Shaping a minibinder against a YkgJ family cysteine cluster protein

Our starting design is an 81-residue minibinder that lays its second helix across the target, with its first helix and a loop touching at the edges. The target is a YkgJ family cysteine cluster protein from a Deltaproteobacteria bacterium.

Target sequence: MKAFECKMCGECCWGRGISVSEKEIKRIADFLGIKEEDFKRQYCVLNRDRYELKTKESGYCVFLKKSEKGKICAIHPVKPDICKKWPFFKSIVSDRHEWRIAMDACPGINRNCSFEDFVKQAIDEYPELYS

Starting design: GMEDVNTVEELREAIRDDREARRYAERKLREYLRYARRRRGLPVTEDDREADFWYFQQRRVLRKVKYRLRYYERKLRRLLQ

In silico complex, binder last:
Amino acid sequence: MKAFECKMCGECCWGRGISVSEKEIKRIADFLGIKEEDFKRQYCVLNRDRYELKTKESGYCVFLKKSEKGKICAIHPVKPDICKKWPFFKSIVSDRHEWRIAMDACPGINRNCSFEDFVKQAIDEYPELYS
Amino acid sequence: GMEDVNTVEELREAIRDDREARRYAERKLREYLRYARRRRGLPVTEDDREADFWYFQQRRVLRKVKYRLRYYERKLRRLLQ
């Protein structure tokens, strides 16, 4: 039984556009079959020194697609690293109180698992970051 | 769920818990805004990316907690009439 498994609810795609690195831009542009310059122009805004993914008027990421049965990221296999890492952020993995708040944010966090189960999964998935 | 909280005792406990959750979330949002102000103009780090992402999720959580708190408060008022 996993302490976290994405339920494809789409809610974590809401907010300010996700910051993307040059590596991520290359990876996503390659997946889409377009040039990096075209990806930046079509799907990003430049905020200071960093590109961010565009958001729709609703506040959701440009890549979140509606379907009959749920919401899915159109670039799911190559989504930005921060979107892949969620909910295993340092602040959440290190603090039971933050983890409880994250459960209100994300239905993929299993309420029947303990915080220790959650941390164990974080270690398994990100061993270089967590010990 | 919200619908499983039905007695006066259960509602009072849930209200106390949600008021605490609201206070905590509001403090965290203020802390983030101070952090973000300090980071303005600097190169984006991985810590900044995590903080930014988590901030927007916490904003959603605060809205849910406020809604849930109002629901429980209305329900308790009806029971005490």
């Amino acid at each position: 039984m996993k302490a976290f498994e994405c339920k494809m609810c789409g809610e974590c795609c809401w907010g300010r556009g996700i910051s993307v690195s040059e590596k991520e831009i290359k990876r996503i542009a390659d997946f889409l079959g377009i040039k990096e310059e075209d990806f930046k122009r079509q799907y990003c805004v430049l905020n200071r020194d960093r590109y961010e993914l565009k958001t729709k008027e609703s506040g959701y990421c440009v890549f979140l697609k509606k379907s009959e049965k749920g919401k899915i990221c159109a670039i799911h296999p190559v989504k930005p690293d921060i979107c892949k890492k969620w909910p295993f952020f340092k602040s959440i993995v290190s603090d039971r109180h933050e983890w409880r708040i994250a459960m209100d944010a994300c239905p993929g966090i299993n309420r029947n698992c303990s915080f220790e189960d959650f941390v164990k999964q974080a270690i398994d998935e990100y061993p270089e970051l967590y010990s | 769920g919200m619908e499983d909280v039905n007695t006066v005792e259960e509602l009072r406990e849930a209200i106390r818990d949600d008021r605490e959750a609201r206070r905590y979330a509001e403090r965290k949002l203020r802390e983030y805004l101070r952090y973000a102000r300090r980071r303005r103009g600097l190169p984006v780090t991985e810590d900044d990316r995590e903080a930014d992402f988590w901030y927007f999720q916490q904003r959603r959580v605060l809205r849910k907690v406020k809604y849930r708190l109002r629901y429980y408060e209305r329900k308790l008022r009806r029971l005490l009439q």

The binder's Phe53 and Trp54 rest against a hydrophobic patch around the target's Trp86 and Phe89. The binder's Phe56, Gln57 and Arg60 follow the target's stretch from Glu11 to Arg16, and salt bridges lie toward both ends of the second helix.

Every structure and binding effect here comes from a prediction model, and none is measured. Each variant edits the best design so far, which I call the template, and its edits carry forward only if it is predicted to bind better.

1. Changing glutamine 57 to phenylalanine, arginine 59 to lysine and arginine 63 to proline seems to disfavor complex formation in the model, relative to the template. The new ring keeps nonpolar contact but cannot reproduce the glutamine's hydrogen bond to the backbone of target Cys12. Positions 59 and 63 both leave target Trp14, and proline may also strain the helix.

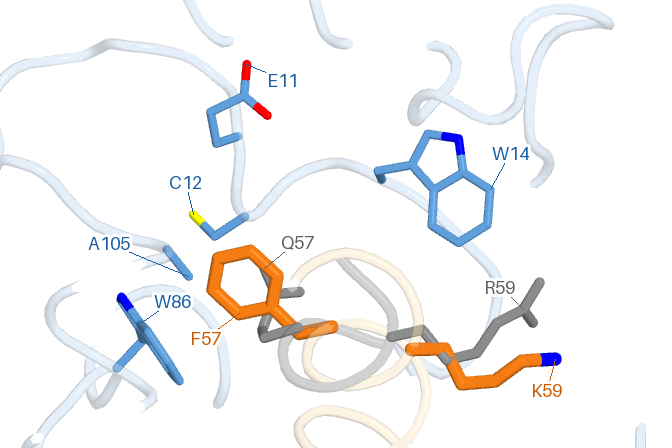
Glutamine 57 to phenylalanine and arginine 59 to lysine near target Cys12, Trp14 and Trp86, with old side chains gray, new ones orange and target residues blue. Here and below, any dashes link polar atoms that lie close in one sampled model; the text follows the consensus of the predictions, so the two can differ.

2. Given valine 44 to isoleucine, glutamate 50 to asparagine and phenylalanine 53 to serine, the model expects greatly diminished binding. It cannot place the binder reliably, so the new contacts are unknown. I suspect that serine leaves the hydrophobic patch unfilled, while neutral asparagine forfeits the salt bridge to target Lys85.

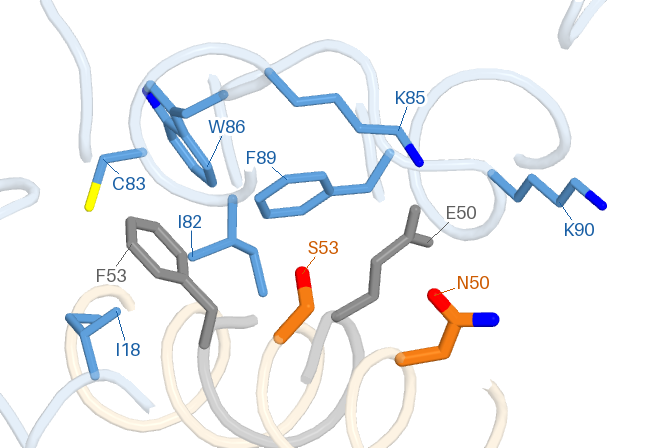
Phenylalanine 53 to serine and glutamate 50 to asparagine, with target Ile82, Lys85, Trp86 and Phe89.

3. Proline 43 to tryptophan, aspartate 52 to serine and phenylalanine 56 to leucine: predicted binding deteriorates. The phenylalanine spans target Trp14, Gly15 and Arg16, whereas leucine reaches only Gly15, and the serine makes no lasting contact. A new backbone hydrogen bond from binder Trp43 to target Arg50 apparently does not compensate.

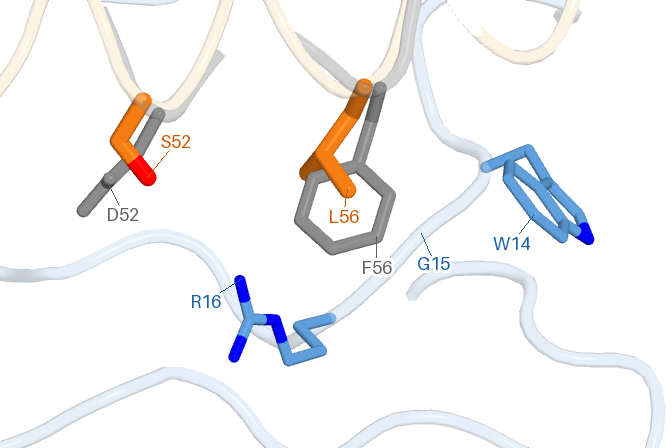
Phenylalanine 56 to leucine and aspartate 52 to serine, beside target Trp14, Gly15 and Arg16.

4. Once we change tryptophan 54 to phenylalanine, glutamine 57 to methionine and arginine 60 to lysine, the modelled interaction is undermined. Nonpolar contact largely survives, but hydrogen bonds from these positions to target Glu98, Cys12 and Ala105, respectively, disappear. Although the lysine pairs with target Glu11, the result suggests that those polar links matter.

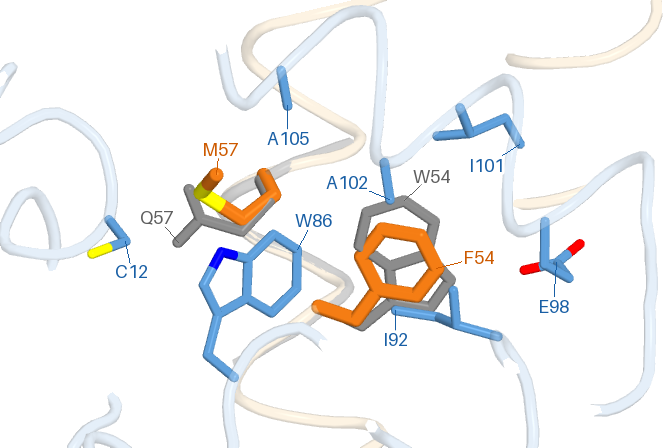
Tryptophan 54 to phenylalanine and glutamine 57 to methionine, with target Cys12, Trp86, Glu98 and Ile101.

5. Take arginine 49 to aspartate, phenylalanine 56 to leucine and arginine 60 to isoleucine, which I'd call a predicted loser for binding. The aspartate pairs with target Arg50, replacing a like-charge encounter, but gives up the links to target Ser19 and Glu24. Both leucine and isoleucine lose target Trp14, and isoleucine cannot hydrogen-bond to the target backbone as arginine does.

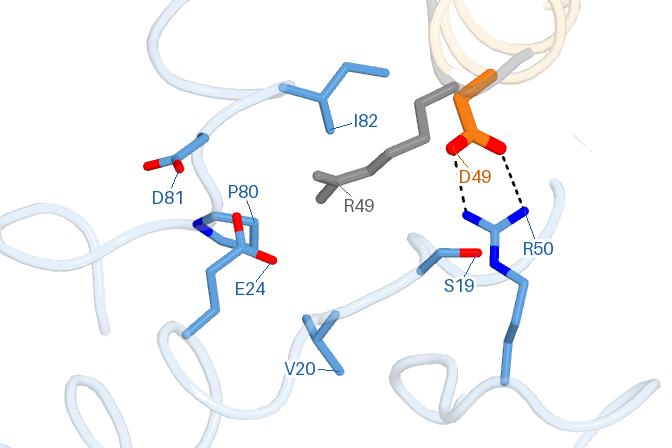
Arginine 49 to aspartate, among target Ser19, Glu24, Arg50 and Ile82.

6. Against the template, tyrosine 32 to tryptophan, glutamine 57 to valine and arginine 63 to isoleucine appear to disfavor the predicted complex. Position 32 stays off the interface, and the isoleucine only grazes target Trp14. Valine retains target Trp86 but loses Cys12, while binder Arg60 sheds its backbone hydrogen bonds. A short nonpolar side chain at 57 probably serves this stretch poorly.

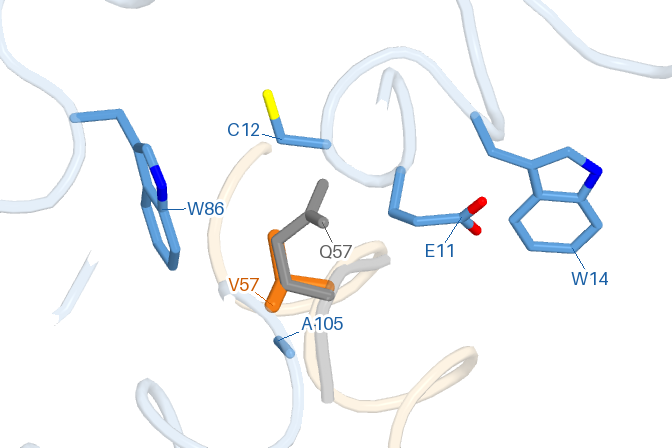
Glutamine 57 to valine, near target Glu11, Cys12 and Trp86.

7. With glutamate 50 to lysine, phenylalanine 53 to valine and valine 65 to threonine, the model expects weaker binding. The binder sits differently, its lysine meeting target Glu98 where the glutamate paired with target Lys85. Valine covers only Cys12 and Trp86 of the target's patch, and the threonine is out of contact. Charge reversal and lost bulk could each explain the move.

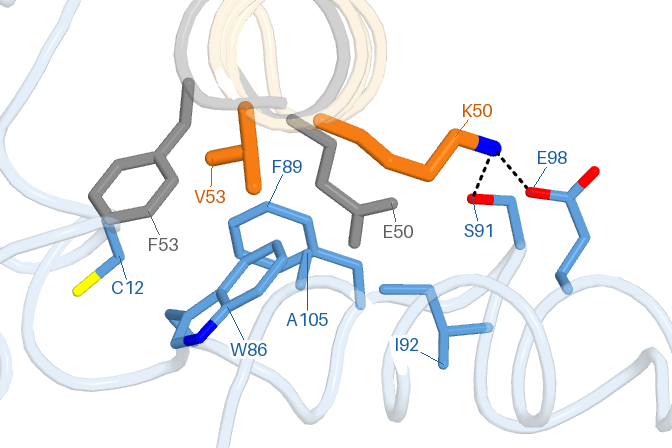
Glutamate 50 to lysine and phenylalanine 53 to valine, with the old binder overlaid on the new pose near target Trp86, Phe89 and Glu98.

8. Valine 44 to phenylalanine, phenylalanine 56 to tyrosine and lysine 64 to proline: computed binding declines. Position 44 still leans against target Arg50, but the tyrosine loses target Trp14. Proline removes a hydrogen bond to the backbone of target Asp104 and may distort the helix, so we cannot single out the tyrosine.

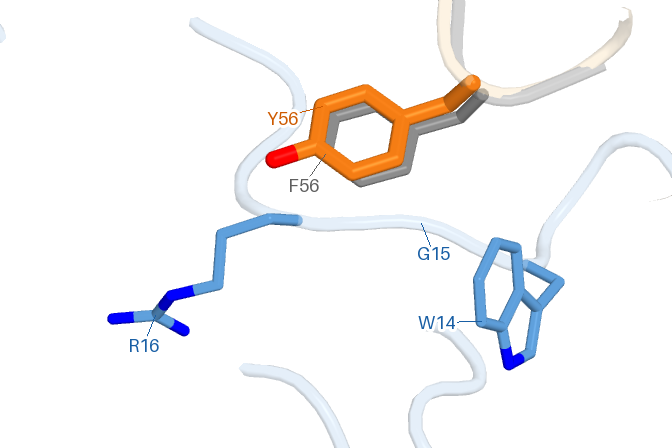
Phenylalanine 56 to tyrosine, beside target Trp14, Gly15 and Arg16.

9. After aspartate 47 to threonine, glutamate 50 to aspartate and phenylalanine 53 to glutamate, the predicted interaction is severely undermined. The binder slides, with its Asp50 taking over target Lys90 from position 47 and its Glu53 pairing with target Lys85. Positions 53 and 54 both lose target Trp86, so salt bridges seem a poor substitute for aromatic packing here.

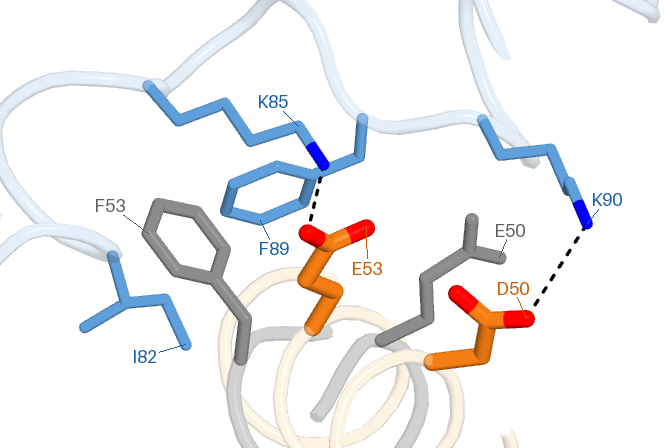
Phenylalanine 53 to glutamate and glutamate 50 to aspartate, with the old binder overlaid on the new pose near target Lys85, Phe89 and Lys90.

10. Next come arginine 49 to leucine, phenylalanine 56 to asparagine and arginine 60 to alanine, which I'd call a loser for predicted binding. Leucine cannot bond with target Ser19 or Glu24, asparagine loses target Trp14, and alanine falls out of contact. Binder Arg59 picks up that tryptophan, apparently without making up for the missing polar links.

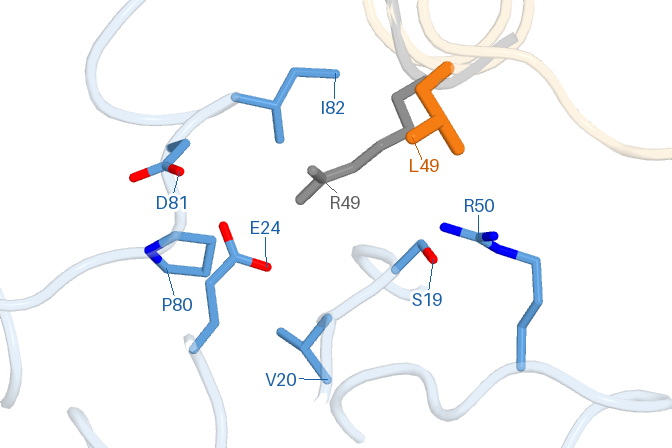
Arginine 49 to leucine, among target Ser19, Glu24, Arg50 and Ile82.

11. Relative to the template, lysine 28 to arginine, arginine 37 to glutamate and glutamine 57 to arginine seem to favor complex formation in the model. Binder Arg57 keeps the hydrogen bond to the target's Cys12 backbone and adds others at Trp14, Gly15 and Arg16, plausibly because its long reach and guanidinium group suit a loop's carbonyls. Binder Arg28 turns a glancing contact with target Glu98 into a salt bridge, and binder Asp52 now pairs with target Arg50. Position 37 stays off the interface. The edits share the credit, and this variant becomes the template.

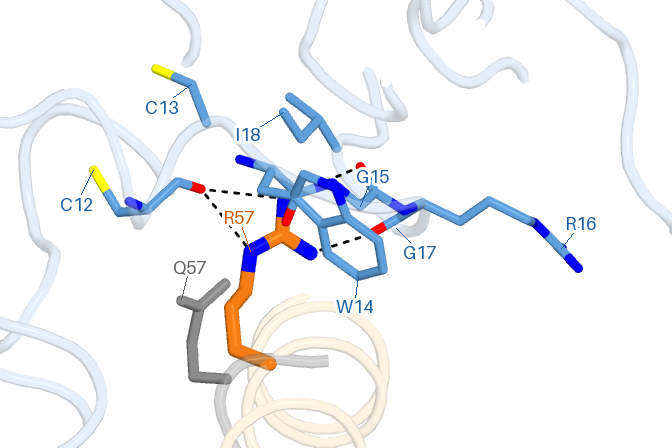
Glutamine 57 to arginine, with target Cys12, Trp14, Gly15 and Arg16.

12. Given glutamate 50 to aspartate, tryptophan 54 to phenylalanine and arginine 68 to lysine, the model expects sharply diminished binding. These conservative edits each remove something. Aspartate keeps target Lys85 but loses Phe89 and Lys90, phenylalanine leaves the hydrophobic patch for target Ser91 and Glu98, and lysine drops the salt bridge to target Asp104. Reach and shape seem to matter alongside chemical class.

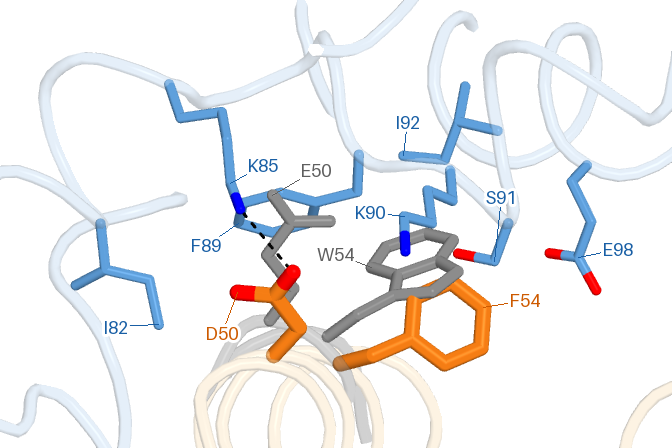
Tryptophan 54 to phenylalanine and glutamate 50 to aspartate, with target Lys85, Phe89, Ser91 and Glu98.

13. Arginine 22 to isoleucine, alanine 25 to leucine and aspartate 52 to histidine: predicted binding improves. Leucine reaches target Ile101, which alanine does not, adding hydrophobic contact from the first helix. Histidine trades the salt bridge with target Arg50 for contact with target Gly17 and a hydrogen bond to target Glu52. Position 22 remains away from the target. Either gain could be responsible, and all three edits enter the template.

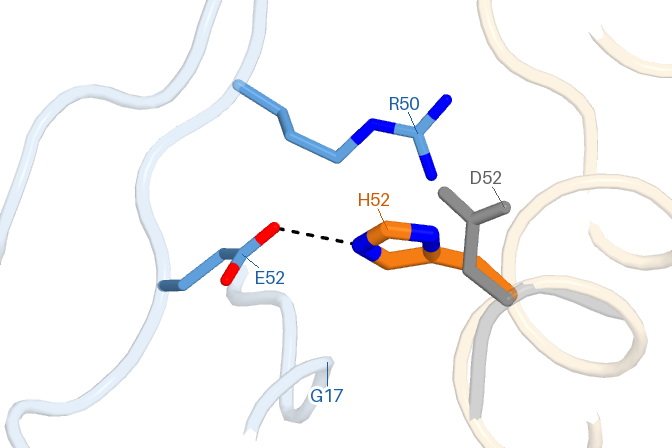
Aspartate 52 to histidine, near target Gly17, Arg50 and Glu52.

14. Once we change alanine 21 to tyrosine, leucine 25 to alanine and tryptophan 54 to methionine, the modelled interaction is badly weakened. The tyrosine takes over contact with target Ile101 as position 25 lets go. Methionine holds target Trp86, Phe89 and Ile92 but loses Ile101, Ala102, Ala105 and the Glu98 hydrogen bond, suggesting that it takes an indole to span this site.

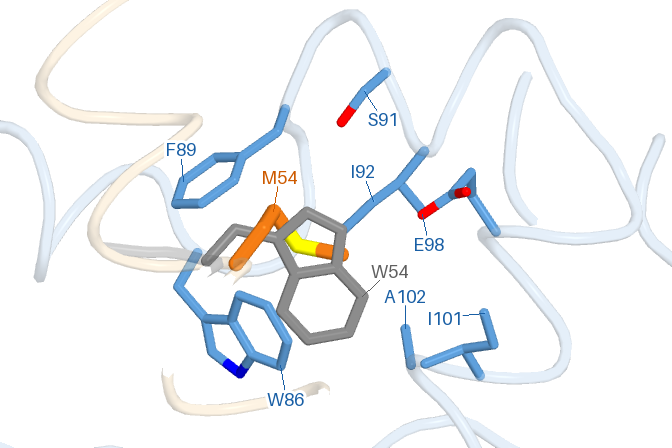
Tryptophan 54 to methionine, among target Trp86, Phe89, Ile92, Glu98 and Ile101.

15. Consider glutamate 50 to lysine, valine 61 to glutamate and valine 65 to leucine, which I'd call a heavy loser for predicted binding. As in variant 7, the binder adopts another pose with its lysine at target Glu98, this time despite retaining Phe53. The new glutamate abandons target Ile101, Asp104 and Ala105, perhaps repelled by the aspartate, and the leucine finds no partner.

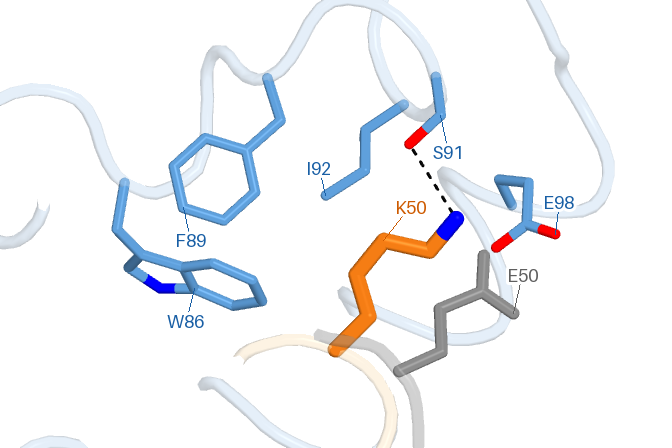
Glutamate 50 to lysine, with the old binder overlaid on the new pose near target Phe89, Ser91, Ile92 and Glu98.

16. Compared with the template, arginine 28 to asparagine, tryptophan 54 to isoleucine and phenylalanine 56 to glutamate seem to disfavor the computed complex. Asparagine reduces the salt bridge with target Glu98 to a hydrogen bond, isoleucine retains only target Phe89 and Ile92, and glutamate merely skims the target's Trp14 loop. Lost ring surface is a likely contributor.

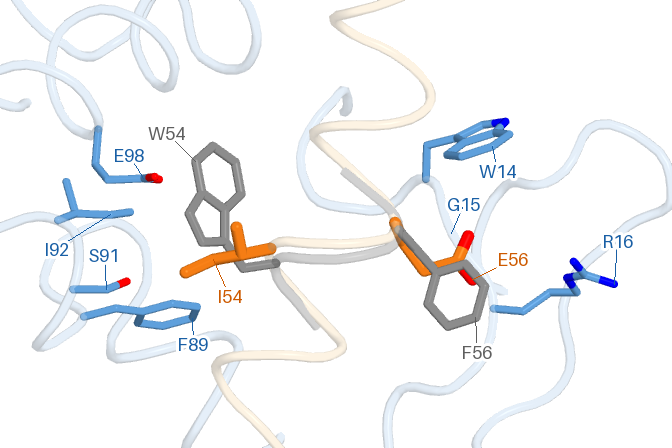
Tryptophan 54 to isoleucine and phenylalanine 56 to glutamate, with target Trp14, Arg16, Phe89 and Ile92.

The best design is variant 13, which also carries the edits of variant 11. It is predicted to bind far better than the start, with a confidently modelled interface.

Final design: GMEDVNTVEELREAIRDDREAIRYLERRLREYLRYAERRRGLPVTEDDREAHFWYFRQRRVLRKVKYRLRYYERKLRRLLQ

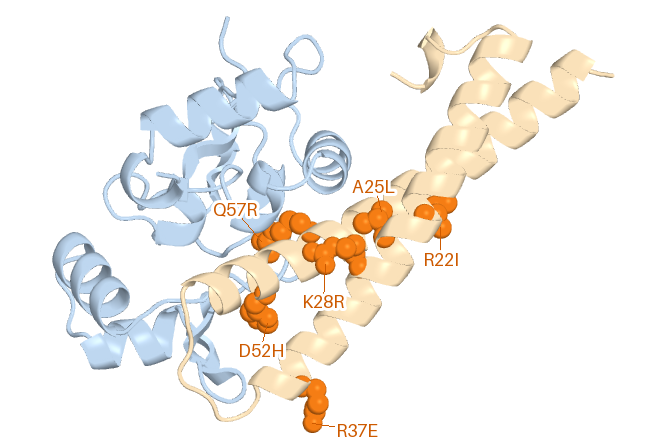
The final complex, with the target pale blue, the binder pale orange and side chains that differ from the start as orange spheres.

So what does this target want? Because edits always come in groups, preferences at single positions are inferences. The predictions favor an aromatic core of binder Phe53 and Trp54 over target Trp86 and Phe89, with the tryptophan also hydrogen-bonding to target Glu98. Along the target's stretch from Glu11 to Gly17, they favor arginine at 57 to bond with the backbone, flanked by binder His52, Phe56 and Arg60. Target Ile101 is well served by the nonpolar surfaces of binder Tyr24, Leu25 and Val61.

Around that core, the predictions favor long, complementary charges: binder Arg28 to target Glu98, Arg49 to Glu24, Glu50 to Lys85 and Arg68 to Asp104. They argue against shrinking the core rings, placing acids at 53 or 61, shortening or reversing the charge at 50, putting nonpolar side chains at 57 or 60, and introducing proline into the second helix.